Engineer: The target is an FeS cluster biogenesis domain-containing protein: MQPVIQTDIITVSSSAVQAIRELLNERKLEGYALRLFVSGKTCSGYQYGMSLDDAIAESDISFDADGIKVVVDNASIDYLKGAKLDFIDDERGKGFLVDNPNLALSCSCDSGGDGGGCCS

The starting nanobody, numbered sequentially, is: QVQLQESGGGLVQAGGSLRLSCAKSGRTDDLYVIGWFRQAPGKEREFVAAINSLLLLLNYADSVKGRFTILRDKGMNTAYLQMNSLEPEDTAVYYCAAWPRGSFGNPEEAFWGQGTQVTVSS

Here is the predicted structure of the unmutated complex.
């Protein structure tokens, strides 16, 4: 277990760093930042979005992940604290995946029909 | 005009697997999010899985993580949902949905397929 560096709000795995670097190089967008955000909050969990962005506002939270600039807007930061951005190529799929220890509104419903009291 | 056609549904025993396909046809702008929703009888339509096709960002509902995998064939504009370890609670009509760039999240802005039935017997 590691100390969280004060500038690290989100952990970005080495595989994710490499994949982002390759993405930026392929698109000829060296110097762009990766913006990560929460696009939806439901009983089914958080839904995440990503974009490549060179316009960073003063209200944005930004940090360096092994040479990659990562940006989170102010509206998303409380939901993403402690999350891990990973890149996978296995049985879970091929692509970026956000592993977020924060539960969407503390819900644990399965299908929403049995227990009640979830995210309502 | 975008048209989405689901296939691969059917009847399967609990613990079994199915692969759903969503074929996109017709003239389209680039579609940057493709995903799957489902609706069981008497329930609201719920999110299952989606992928951003440009950035390869994966999103899964908590109830299907580890069991379902969304995949795409970039050469054929086809998305797949691999469903493993199926449970009776997964019984639903499964819908493919696609959002144009910049419009993800609003059901009114998506293109939808007609749905394919998945039935998981115990």
């Amino acid at each position: 277990m590691q100390p969280v560096i004060q500038t690290d709000i989100i952990t970005v795995s080495s595989s994710a760093v490499q994949a982002i670097r390759e993405l930026l190089n392929e698109r000829k967008l060296e110097g762009y930042a990766l913006r990560l955000f929460v696009s939806g909050k439901t009983c089914s969990g958080y839904q995440y979005g990503m974009s490549l962005d060179d316009a960073i506002a003063e209200s944005d939270i930004s940090f360096d992940a092994d040479g990659i600039k990562v940006v989170v807007d102010n509206a998303s930061i409380d939901y993403l604290k402690g999350a891990k951005l990973d890149f996978i190529d296995d049985e879970r799929g091929k692509g970026f995946l956000v592993d977020n220890p924060n539960l969407a509104l503390s819900c644990s419903c399965d299908s929403g029909g049995d227990g009640g009291g979830c995210c309502s | 005009q975008v048209q989405l056609q689901e296939s691969g549904g059917g009847l399967v025993q609990a613990g079994g697997s199915l692969r759903l396909s969503c074929a996109k046809s017709g003239r389209t702008d680039d579609l940057y999010v493709i995903g799957w929703f489902r609706q069981a009888p008497g329930k609201e339509r719920e999110f299952v899985a989606a992928i951003n096709s440009l950035l390869l960002l994966l999103n899964y509902a908590d109830s299907v993580k580890g069991r379902f995998t969304i995949l795409r064939d970039k050469g054929m504009n086809t998305a797949y949902l691999q469903m493993n370890s199926l449970e009776p609670e997964d019984t639903a009509v499964y819908y493919c949905a696609a959002w144009p760039r910049g419009s993800f999240g609003n059901p009114e802005e998506a293109f939808w397929g007609q749905g394919t039935q998945v039935t998981v017997s115990s």

Analyst: All structures and outcomes here are computed predictions, and none comes from an experiment.

Engineer: In the binder's CDR2, L58 lies against target I88, G93 and G95 and pairs backbones with F96, while N59 touches target Q47 and hydrogen-bonds to Y48's backbone. Would you expect L58I/N59Q to help engagement?

Analyst: No, it should hinder it severely. No reliable bound structure emerges. Branching nearer the backbone at 58 or a longer amide at 59 may spoil the fit. The starting design remains the parent.

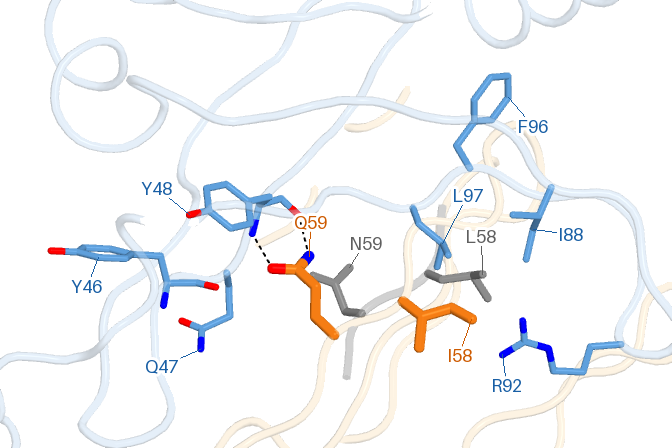
L58I/N59Q near target Q47, Y48, I88 and F96, with old side chains gray, new ones orange and target residues blue. The close-ups each come from a single predicted structure, whose polar contacts are dashed; a bond that most other predictions lack is treated as absent in the text.

Engineer: Binder L56 shares a backbone hydrogen bond with target F96, and N59 meets target Q47 and Y48. Briefly: L56I/N59F and binding?

Analyst: Predicted to impair it greatly, leaving the binding mode uncertain. Phenylalanine lacks asparagine's hydrogen-bonding amide, which could matter, though L56I may also contribute.

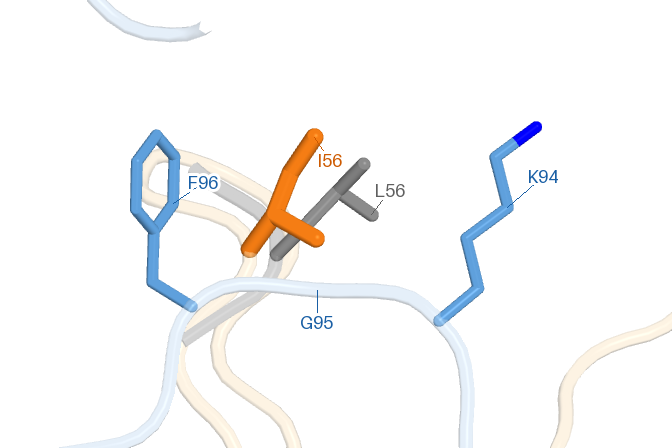
L56I, laid onto the parent's pose, beside target K94, G95 and F96.

Engineer: Binder L54 hydrogen-bonds through its backbone to target R27, and N59 bonds to target Y48. Is L54Q/N59W neutral for binding?

Analyst: No, it's predicted to be highly detrimental. The candidate cannot be placed with confidence, perhaps because tryptophan is too bulky beside target Q47.

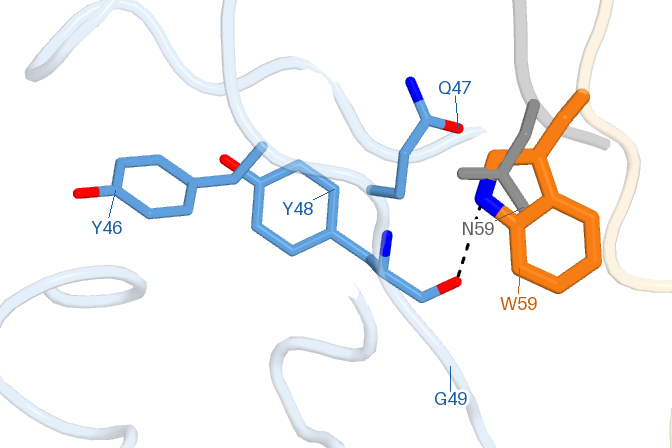
N59W beside target Y46, Q47, Y48 and G49.

Engineer: Binder L57 nestles among target Y48, G49, M50 and F96, next to L56's backbone bond. Assess whether L56I/L57Y damages binding.

Analyst: It does; predicted binding suffers badly, with no dependable pose. Tyrosine may overfill a hydrophobic site that accommodates leucine.

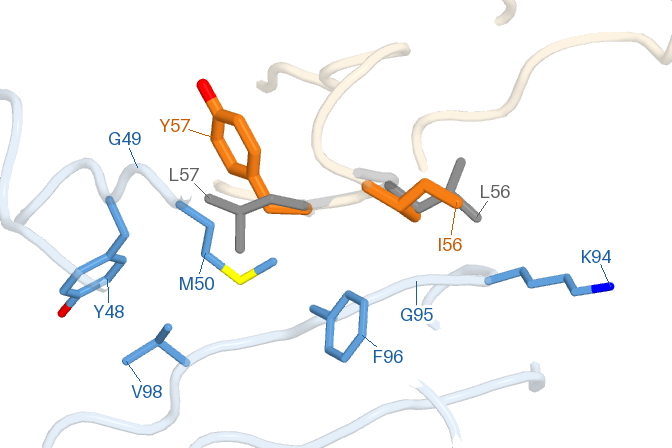
L56I/L57Y, laid onto the parent's pose, near target Y48, M50 and F96.

Engineer: Binder L55 rests on target L23, M50 and L52, while L56 offers only its backbone to target F96. Would you expect L55F/L56G to help?

Analyst: Yes, it should help, and this becomes the parent. F55 keeps those neighbors and adds target S51, and G56 retains the backbone bond, though binder N59 stops touching target Q47. The ring may cover the hydrophobic patch better, or glycine may ease the loop's turn.

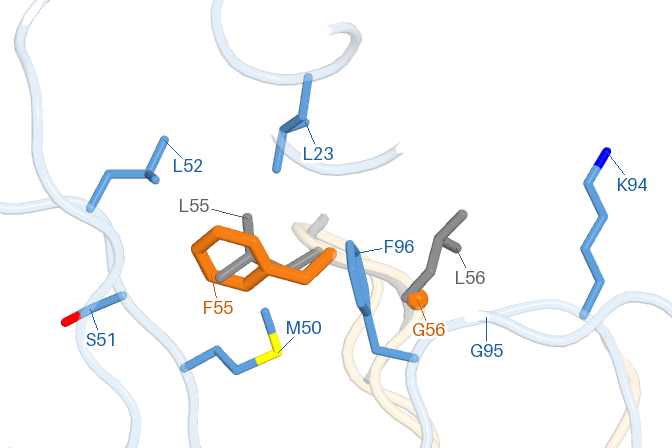
L55F/L56G with target L23, M50, S51, L52 and F96.

Engineer: Binder L57 sits by target M50 and F96, and L58 by target I88. Briefly: L57V/L58T and binding?

Analyst: Expected to impair it sharply. There is no trustworthy complex to inspect, but both replacements are shorter and may leave hydrophobic space unfilled.

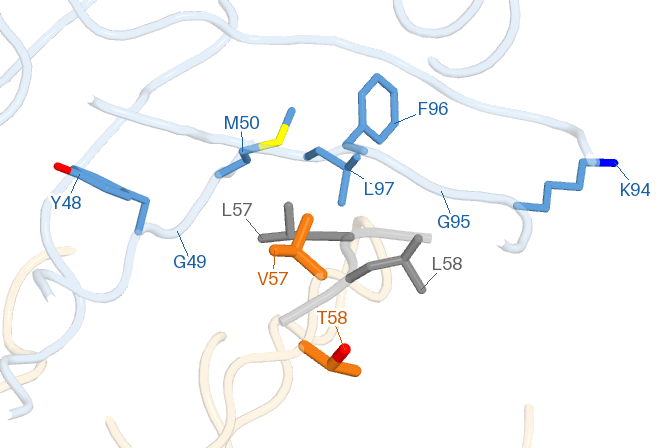
L57V/L58T near target Y48, M50, G95 and F96.

Engineer: Binder S53 has no lasting target contact, while F55 covers target L23, M50, S51 and L52. Is S53Y/F55L neutral?

Analyst: No, it's modelled as detrimental. Y53 finds no steady partner, and L55 misses target L23 here. Losing the ring's broad surface is a plausible cause, though Y53 could affect the loop.

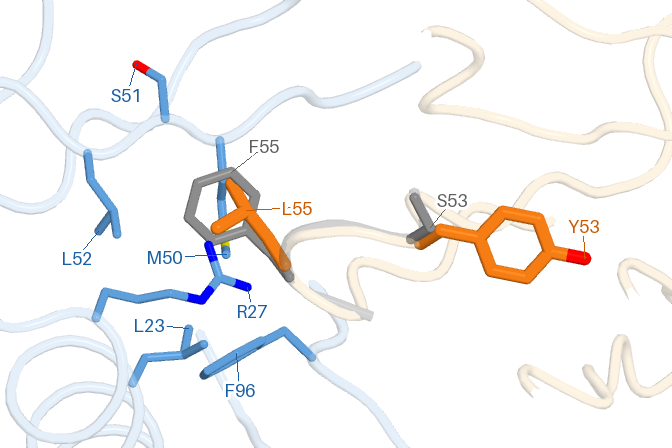
S53Y/F55L with target L23, M50, S51 and L52.

Engineer: Binder L57 and L58 touch the nonpolar surface around target M50, F96 and I88. Assess whether L57S/L58K damages binding.

Analyst: It does; computed binding suffers heavily, and no clear pose remains. A small hydroxyl group and a charged chain are probably poor substitutes on that surface.

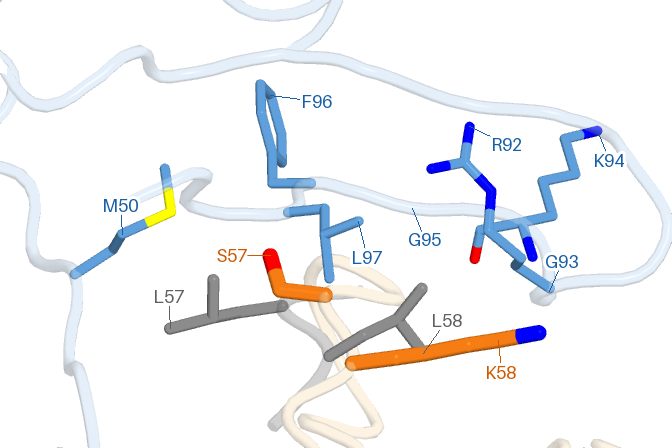
L57S/L58K, laid onto the parent's pose, near target M50, G93, G95 and F96.

Engineer: Binder L57 fits between target Y48, G49, M50 and F96, and F104 in CDR3 leans on target Q47. Would you expect L57I/F104Y to help?

Analyst: No, it should hinder engagement greatly. Although both edits look conservative, the placement becomes unreliable. Leucine's exact shape may matter, or the added hydroxyl at 104 may be unwelcome.

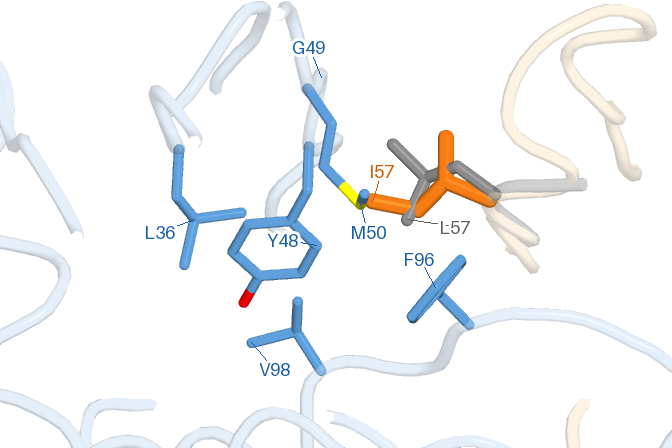
L57I among target Y48, G49, M50, F96 and V98.

Engineer: Neither P100 nor G105 in the binder's CDR3 consistently touches the target. Briefly: P100D/G105P and binding?

Analyst: Predicted to improve it, so both edits join the parent. D100 makes no steady contact, but P105 meets target S39, G40 and Q47. Binder framework F47 now rests against target S44, and N59 regains target Q47. Proline may add surface and stiffen the loop, although its effect isn't separated from that of P100D.

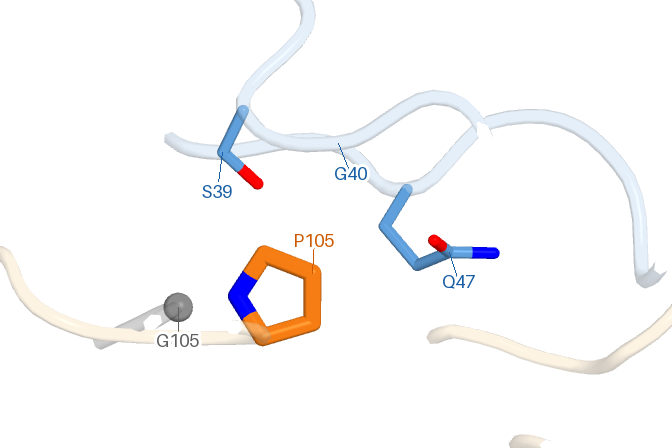
G105P beside target S39, G40 and Q47.

Engineer: Binder L54 bonds through its backbone to target R27, and F104 contacts target Q47. Is L54I/F104L neutral?

Analyst: No, it's predicted to be detrimental. I54 keeps the bond, L104 touches target T42 and Q47, and binder D62 gains packing against target S44. However, P105 loses target S39 and G40, suggesting that the ring at 104 helps position its neighbor.

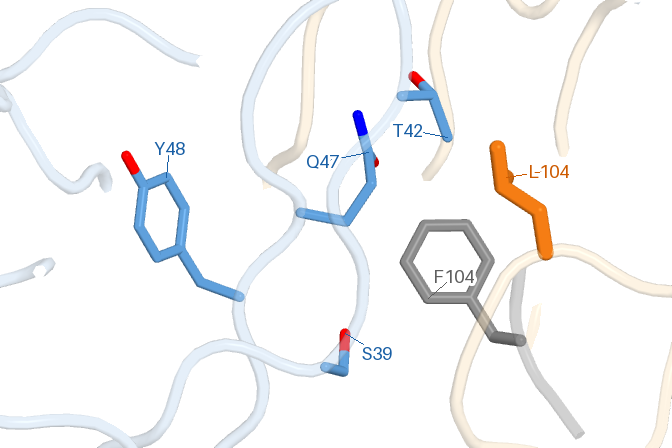
F104L near target S39, T42, Q47 and Y48.

Engineer: Binder F55 spans target L23, M50, S51 and L52, with F104 against target Q47. Assess whether F55E/F104R damages binding.

Analyst: It does; modelled binding suffers. E55 keeps only target M50, R104 shifts to target S39, and P105 loses target S39 and G40. Binder D62 and S103 gain contacts with target S44 and F37, respectively, without making up the difference. A carboxylate likely suits the hydrophobic patch poorly.

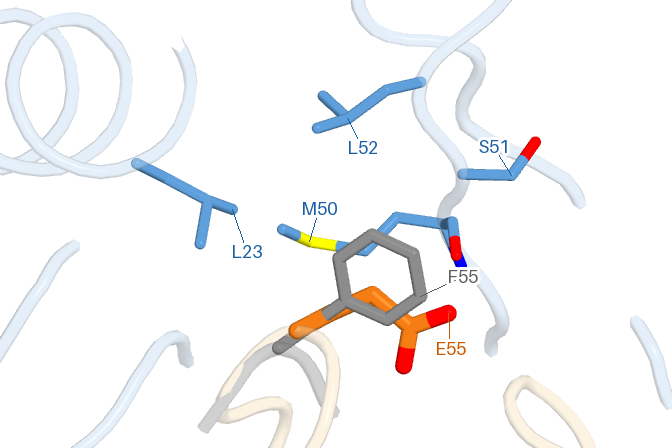
F55E beside target L23, M50, S51 and L52.

Engineer: Binder N59 touches target Q47 and Y48 and bonds to the latter's backbone, while F104 also meets target Q47. Would you expect N59R/F104Y to help?

Analyst: No, it should be a major hindrance, with no convincing bound arrangement. Arginine may be too long to reproduce asparagine's bond, but F104Y also appears in an earlier steep decline and remains suspect.

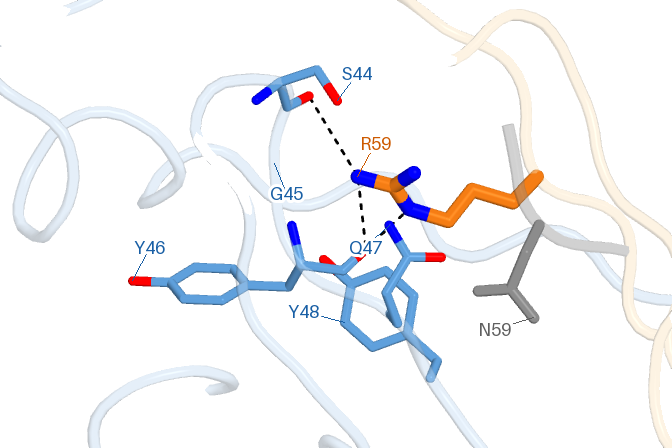
N59R near target S44, Y46, Q47 and Y48.

Engineer: L31 in the binder's CDR1 has no stable target contact, and F55 lies over target L23, M50, S51 and L52. Briefly: L31N/F55Y and binding?

Analyst: Expected to improve it, making this candidate the parent. Y55 keeps the same partners, N31 gains none, and N59 loses its packing against target Y48 while keeping the hydrogen bond. The contacts don't explain the gain.

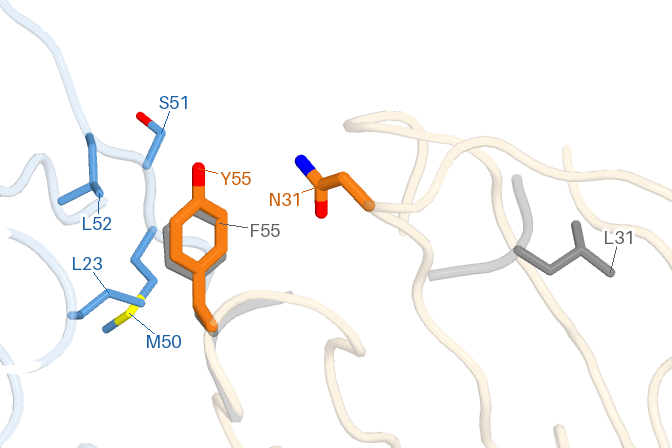
L31N/F55Y with target L23, M50, S51 and L52.

Engineer: Binder Y55 covers that same patch, and F104 rests on target Q47. Is Y55L/F104P neutral?

Analyst: No, it's computed to be strongly detrimental. L55 retains its partners, but P104 has no steady contact. P105 loses target G40, and binder F47 loses both packing and a backbone hydrogen bond with target S44. Consecutive prolines may distort CDR3 and shift the nearby interface.

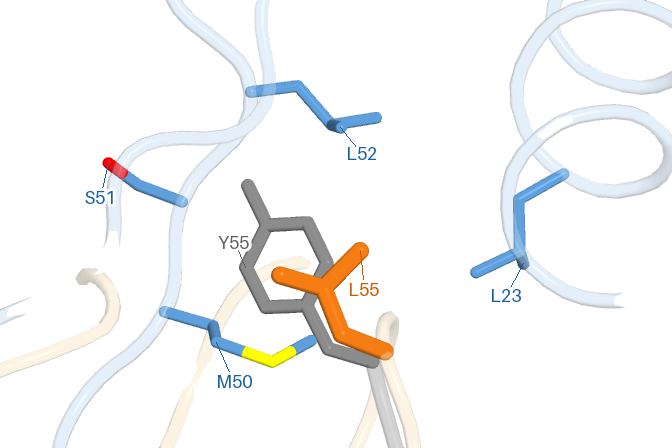
Y55L beside target L23, M50, S51 and L52.

Engineer: Binder L54 now lies against target R27, while N59 touches target Q47 and bonds to Y48's backbone. Assess whether L54I/N59L damages binding.

Analyst: It does; predicted binding suffers greatly, and the pose is unresolved. Leucine is close to asparagine in size, but its side chain cannot hydrogen-bond, which may explain the loss. L54I could contribute too.

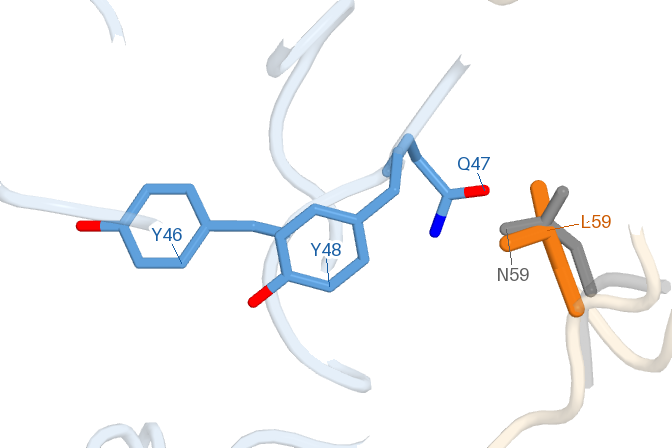
N59L beside target Y46, Q47 and Y48.

Engineer: Which design comes out best overall?

Analyst: The one carrying L31N/L55Y/L56G/P100D/G105P, predicted to bind far better than the start: QVQLQESGGGLVQAGGSLRLSCAKSGRTDDNYVIGWFRQAPGKEREFVAAINSLYGLLNYADSVKGRFTILRDKGMNTAYLQMNSLEPEDTAVYYCAAWDRGSFPNPEEAFWGQGTQVTVSS

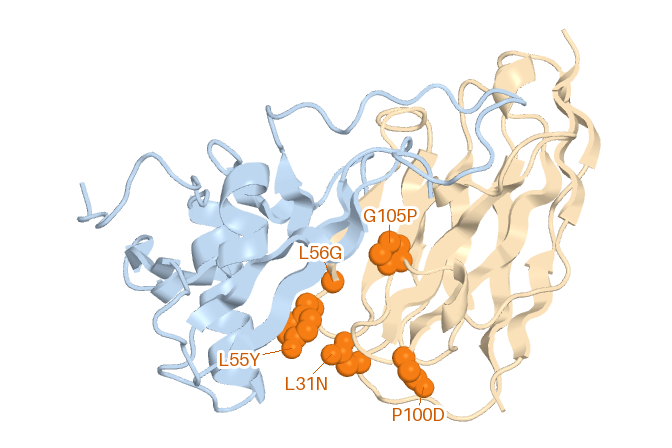
The final complex, with the target pale blue, the binder pale orange and side chains that differ from the start as orange spheres.

Engineer: What does this target want from a binder?

Analyst: The predictions favor an interface centered on CDR2. That means an aromatic ring at binder 55 over target L23, M50 and L52, leucines at 57 and 58, and asparagine at 59 to bond with target Y48's backbone. Binder 56 and 58 pair backbones with target F96, and glycine suffices at 56.

In CDR3, they favor F104 followed by P105 around target Q47. The binder's unedited framework adds support, with F47, A61 and D62 at target S44, and Y60 and T69 around target R92.

They disfavor candidates that replace binder L57, L58 or N59, even conservatively, remove the ring at 55, or swap out F104. Because every edit comes paired with another, these preferences for individual positions remain inferences.